# Tuning a nanobody against a bacterial cofactor biosynthesis domain protein

The target is a bacterial protein containing a dinitrogenase iron-molybdenum cofactor biosynthesis domain. The site in question spans a stretch of its β-sheet and the neighbouring helices and loops, and the binder is a 122-residue nanobody.

Target sequence: MKIAVASQNRKEITGHTGRCRKFWIYSIENDAIAGKEMLELPKEQSFHDSSPWEPSPLDQVQVLIAGGMGTGLARRLQQKNIQAVLTKETDPDQAVKDFLNGTLKTEPFEPHEHGHKHP

Starting nanobody: EVQLVESGGGVVQPGGSLRLSCAASGFTLRYYDMYWYRQAAGIERELIASILRSGSISYVDSVKGRFTISRDNSENTMYLQMNSLRAEDTGLYYCARSNILGLPGNPEFLYWGQGTLVTVSS

The two are predicted to dock like this:
Amino acid sequence: MKIAVASQNRKEITGHTGRCRKFWIYSIENDAIAGKEMLELPKEQSFHDSSPWEPSPLDQVQVLIAGGMGTGLARRLQQKNIQAVLTKETDPDQAVKDFLNGTLKTEPFEPHEHGHKHP
Amino acid sequence: EVQLVESGGGVVQPGGSLRLSCAASGFTLRYYDMYWYRQAAGIERELIASILRSGSISYVDSVKGRFTISRDNSENTMYLQMNSLRAEDTGLYYCARSNILGLPGNPEFLYWGQGTLVTVSS
Repeated sequence: MKIAVASQNRKEITGHTGRCRKFWIYSIENDAIAGKEMLELPKEQSFHDSSPWEPSPLDQVQVLIAGGMGTGLARRLQQKNIQAVLTKETDPDQAVKDFLNGTLKTEPFEPHEHGHKHP
Repeated sequence: EVQLVESGGGVVQPGGSLRLSCAASGFTLRYYDMYWYRQAAGIERELIASILRSGSISYVDSVKGRFTISRDNSENTMYLQMNSLRAEDTGLYYCARSNILGLPGNPEFLYWGQGTLVTVSS
């Protein structure tokens, strides 16, 4: 299983996922973190700048953790069978650990405008 | 492919018992909030039981003490043990998975099984 965490600054979980291009990819084995690597998308492959029909390196993950996302992105993730997890946690490692042990405090999904552009 | 397949429905006498199963494939069940819904004829689907990935369990008052939700992670299967069945429990029983953690009751973000029929009649 693989978990992506949106982290544009590579330190903290990103609150504005649509334009995020940098993701920590955690490999999970036996309910524990077995590996961690940085995935950086090309500019044209951010959620804001790509279509839902295009293949993405993020298609390999089962879970996406972020600080916020729009309703349109949540629908894209559902269509790709990627679980959406919203959290106020700012540390990517801690968020993944808490997710795996069932203790991650989650925020209600708010269909809120994040600065998305029309294509 | 994500699939939820309910089974174990049937015809039972009042006071009887049934055990429903929800077999999951295409995902690891324990990482999701899971739900049982039921639908009687002419009525909207009603949430009756939940098991959150945290392990927190809840029931609607009408089934509390009679129904028990559980999961078996090794079989990737959720269960509903139904005891002391009543005629009012007759309906189509659905399992459901939330795709957004911590947001129960939003049908837009639920994956549904096909349902299994439970009939309680004398």

All structures and binding effects here are computed rather than measured, so they may be mistaken. Numbering runs sequentially along each chain and follows no antibody scheme.

In the starting model, the nanobody's CDR3 lies against target strand Q83 to V85 and the helix carrying R75 and Q78. CDR1 reaches target D31, M1 and L100, and all three CDRs meet target F99. Each variant is made from the best design so far and compared with it.

## CDR1 near target Q83 and D31

Y32L replaces a CDR1 tyrosine that rests against target Q83. Under this mutation, the interface is predicted to become far weaker. The variant has no reliable docked structure, so its contacts can't be read. The flat ring may support Q83, or the nanobody's own loops, in a way branched leucine cannot. Y32 stays.

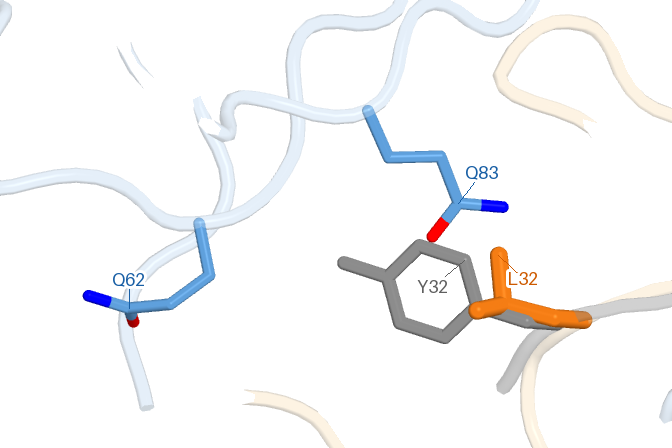
Y32L beside target Q62 and Q83, with the old side chain gray, the new one orange and target residues blue. These views use one predicted model apiece and draw its polar contacts as dashes; the discussion ignores those that don't recur across predictions.

T28R changes a CDR1 threonine that has no consistent target contact. With T28R, the nanobody is expected to bind more tightly, and the mutation is carried forward. The arginine forms a salt bridge with target D31, which already pairs with binder R30. Its length and charge probably let it engage a carboxylate beyond threonine's reach.

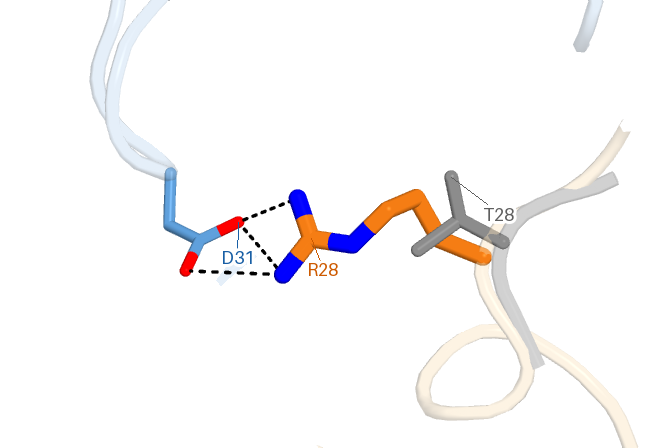
T28R with target D31.

R30K alters the CDR1 arginine that lies against target D31, forms a salt bridge with it and hydrogen-bonds to the backbone of target L100. The model gives essentially unaltered binding, so R30 stays. Lysine retains only the salt bridge, while binder R53 picks up a hydrogen bond to the L100 backbone. Positive charge may be the main requirement here.

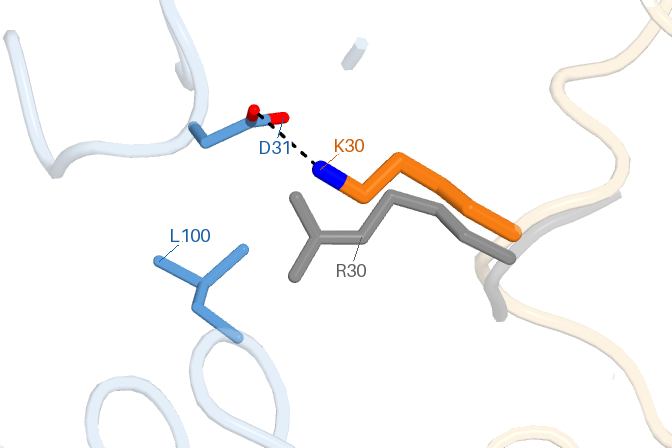
R30K with target D31 and L100.

## CDR2 and CDR3 around target F99 and T106

G102A adds a methyl group to a binder CDR3 glycine that grazes target T106. The modelled interface becomes weaker, and glycine is kept. Alanine only brushes target F109, and neighbouring binder L101 loses its contact with target F99. Glycine allows backbone angles that other residues resist, so the methyl may be reshaping the loop.

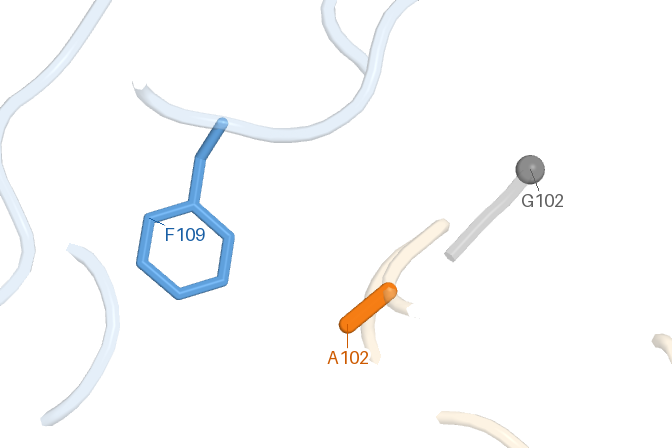
Binder G102A near target F109, with the old binder laid onto the new pose.

R53N shortens a CDR2 arginine that leans on target F99 and hydrogen-bonds to its backbone. With R53N, tighter binding is expected, making this the best design so far. Asparagine merely skims target F99 and G102, so the contacts don't explain the gain. Possibly, holding a long, charged side chain here costs more than its interactions return.

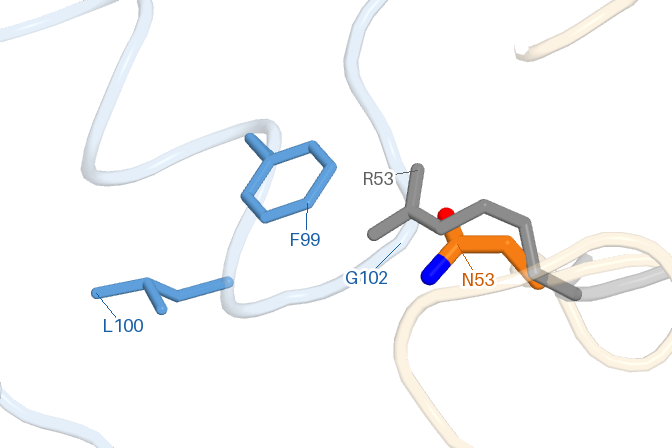
R53N with target F99, L100 and G102.

G102A now comes up in the design carrying N53, where the binder glycine still grazes target T106. The model reports severely impaired binding, and the mutation is dropped. No dependable pose emerges, though the result fits the idea that this loop relies on glycine's backbone freedom.

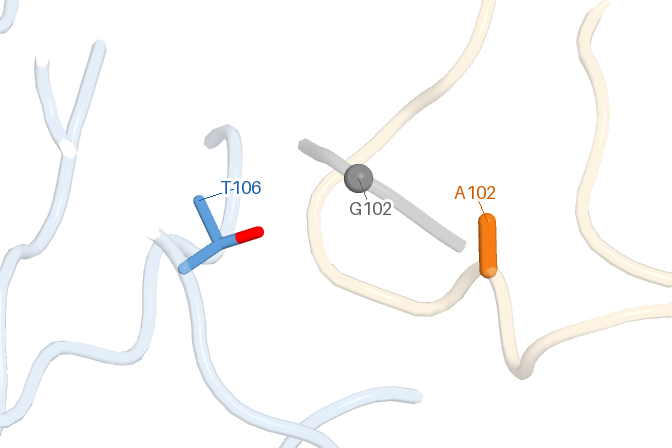
Binder G102A near target T106, with the variant laid onto the earlier design's pose.

P104V swaps a CDR3 proline that makes no lasting contact with the target. Under P104V, the interface is predicted to strengthen, and valine joins R28 and N53 in the best design so far. Valine makes no lasting contact either, so the effect is presumably indirect. Removing proline's ring may let CDR3 settle more comfortably against the site.

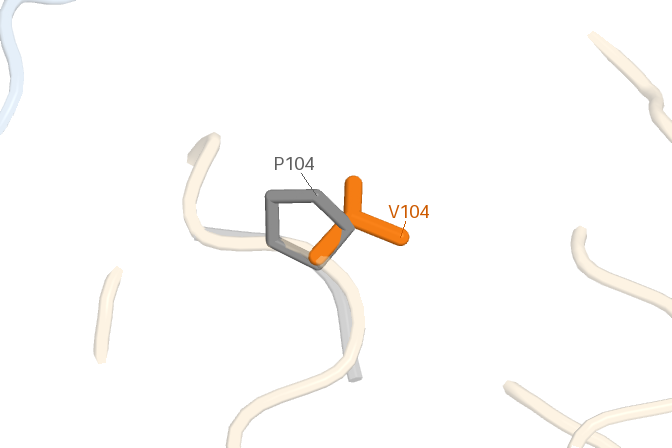
P104V, with no target residue close enough to be drawn.

L101P changes a CDR3 leucine that nestles against target V85, F99 and T106 and shares a backbone hydrogen bond with target A84. With proline, the nanobody is expected to bind less tightly, so L101 stays. Proline touches target Q83, V85 and T106 but loses F99 and the A84 bond. Binder N99 trades its bond to the target I82 backbone for one to N81, and binder V2 leaves target N81. Proline has no backbone NH to donate, which probably upsets the pairing along this strand.

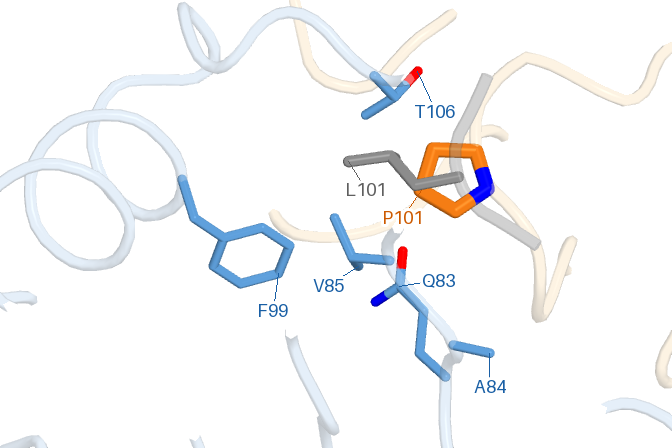
L101P with target Q83, A84, V85, F99 and T106.

N53S trims the CDR2 asparagine that skims target F99 and G102. Modelled binding is about the same, and N53 is retained. Serine keeps only a faint contact with target G102. Since both small polar residues serve, the earlier gain probably owes more to removing arginine than to anything special about asparagine.

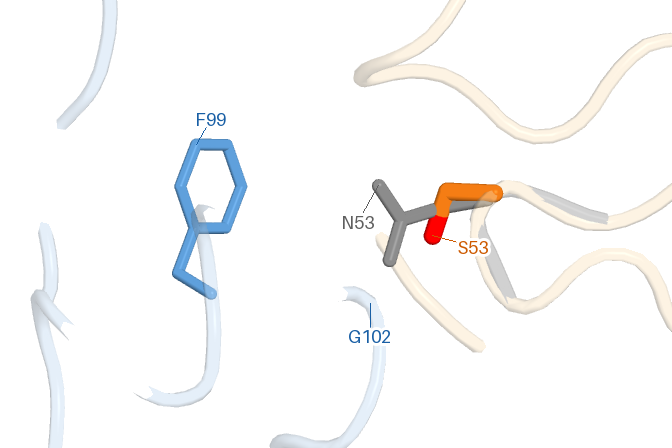
N53S with target F99 and G102.

## CDR1 and CDR3 around target N81 and Q83

G26F puts an aromatic ring on a CDR1 glycine in marginal contact with target N81. The computed interface is neither stronger nor weaker, so G26 stays. Phenylalanine has the same marginal contact, suggesting that there is room here but no pocket to fill.

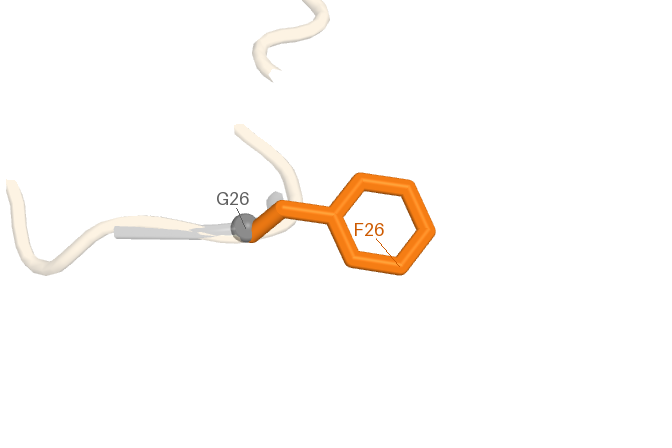
G26F, with no target residue near enough to be drawn.

R97H replaces the arginine at the base of CDR3 that hydrogen-bonds to target N81. With R97H, the nanobody is expected to bind far less tightly, and arginine is kept. The variant cannot be placed on the target with confidence. Histidine is shorter and mostly neutral, so it may fail to reach N81 or to support the loop's base.

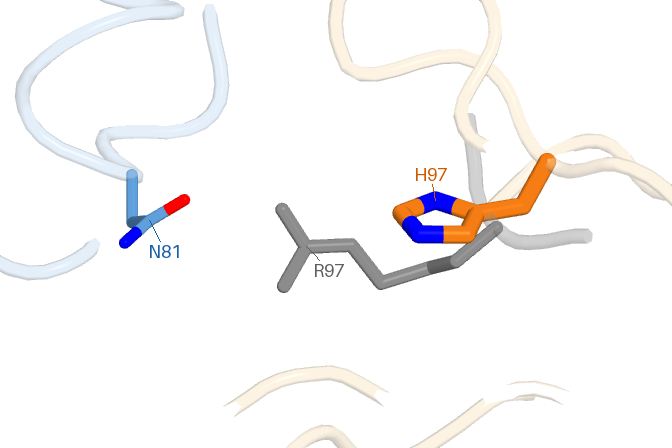
R97H with target N81.

Y31Q changes a CDR1 tyrosine that sits against target M1, F99 and L100, hydrogen-bonds to target D31, and uses its backbone to bond with target Q83. The model indicates greatly impaired binding, so Y31 stays. Glutamine keeps the backbone bond and the M1 and F99 contacts but loses L100 and D31, while binder V2 slips off target N81. Tyrosine likely suits this spot because its ring covers a hydrophobic patch while its hydroxyl can reach the adjacent carboxylate.

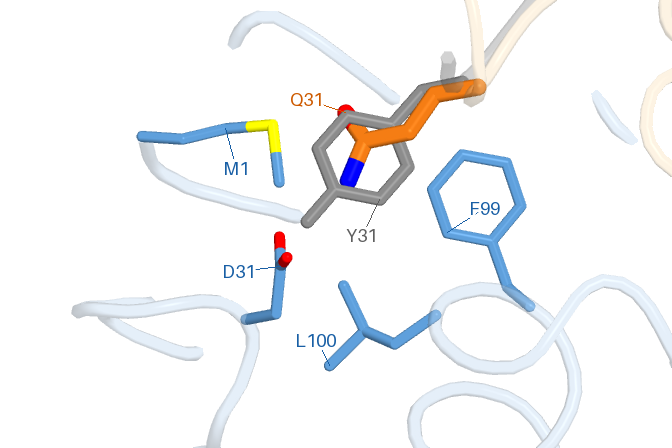
Y31Q with target M1, D31, F99 and L100.

## CDR3 beside target Q78 and T106

L110F enlarges a CDR3 leucine that lightly touches target Q78. Under L110F, predicted interface strength hardly moves, and leucine remains. The new residue hydrogen-bonds to Q78 through its backbone, but the ring itself appears to find nothing to cover.

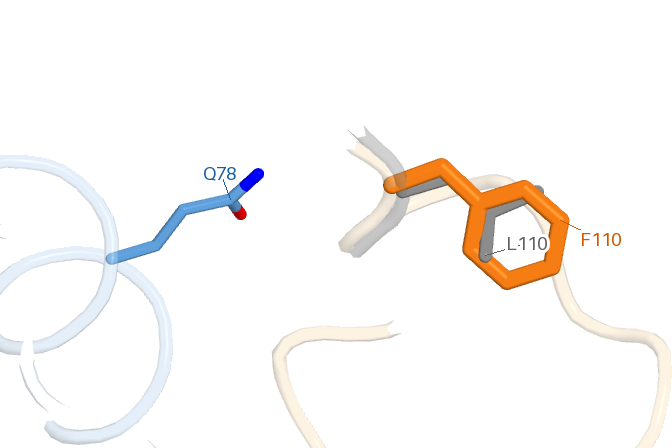
L110F with target Q78.

L110N puts a polar side chain in place of that same leucine at the fringe of target Q78. The nanobody is expected to bind about as tightly, and L110 again stays. Asparagine also just brushes Q78. With aliphatic, aromatic and polar residues faring alike, this side chain probably contributes little.

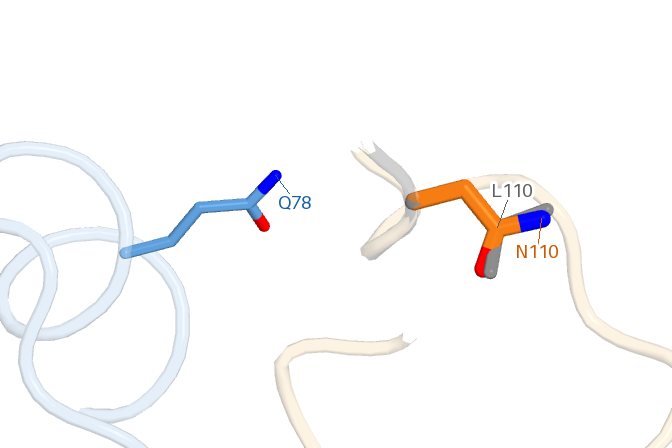
L110N with target Q78.

G102L places a bulky hydrophobic residue at the binder CDR3 glycine that grazes target T106. The model returns sharply impaired binding, so glycine stays. Leucine does contact target P108 and forms a backbone-to-backbone hydrogen bond with target F109, while binder V2 loses target N81. Taken with both alanine variants, this suggests that a side chain here distorts the loop or shifts the nanobody, at a cost the new contacts cannot repay.

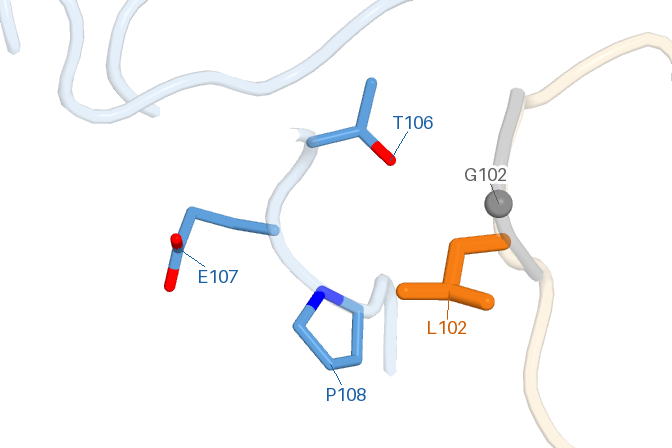
Binder G102L with target T106, E107 and P108.

## The whole interface

The best design overall carries T28R, R53N and P104V. It is predicted to bind far better than the starting nanobody, and its interface is modelled with confidence.

Final nanobody: EVQLVESGGGVVQPGGSLRLSCAASGFRLRYYDMYWYRQAAGIERELIASILNSGSISYVDSVKGRFTISRDNSENTMYLQMNSLRAEDTGLYYCARSNILGLVGNPEFLYWGQGTLVTVSS

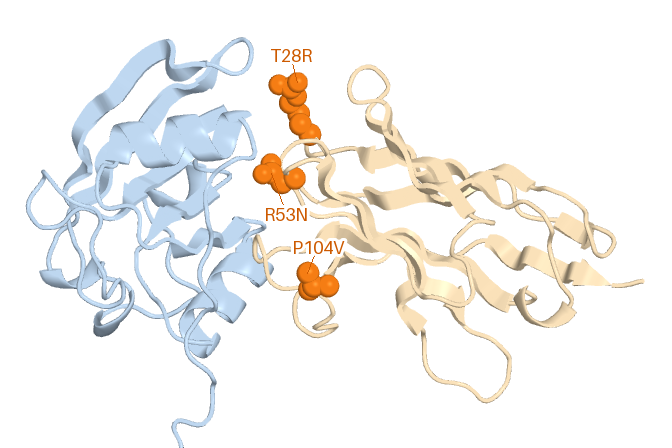
The final complex, with the target pale blue, the binder pale orange and the side chains that differ from the start as orange spheres.

In CDR1, the predictions favor positive charge around target D31, with arginine at binder position 28 and arginine or lysine at 30. They also favor tyrosine at 31, covering target M1, F99 and L100, and at 32, against target Q83. In CDR2, a small polar residue at 53 is preferred to arginine.

In CDR3, they favor R97 facing target N81, leucine at 101 pairing with the target strand and contacting V85 and F99, glycine at 102, and valine over proline at 104. Binder N99 also bonds along the strand, and binder E108, F109 and Y111 meet the helix bearing target R75 and Q78, though no variant tests them.

The changes to avoid, by these predictions, are alanine or leucine at binder position 102, proline at 101, histidine at 97, glutamine at 31 and leucine at 32. Extra aromatic bulk at the peripheral positions 26 and 110 is tolerated but brings no expected gain.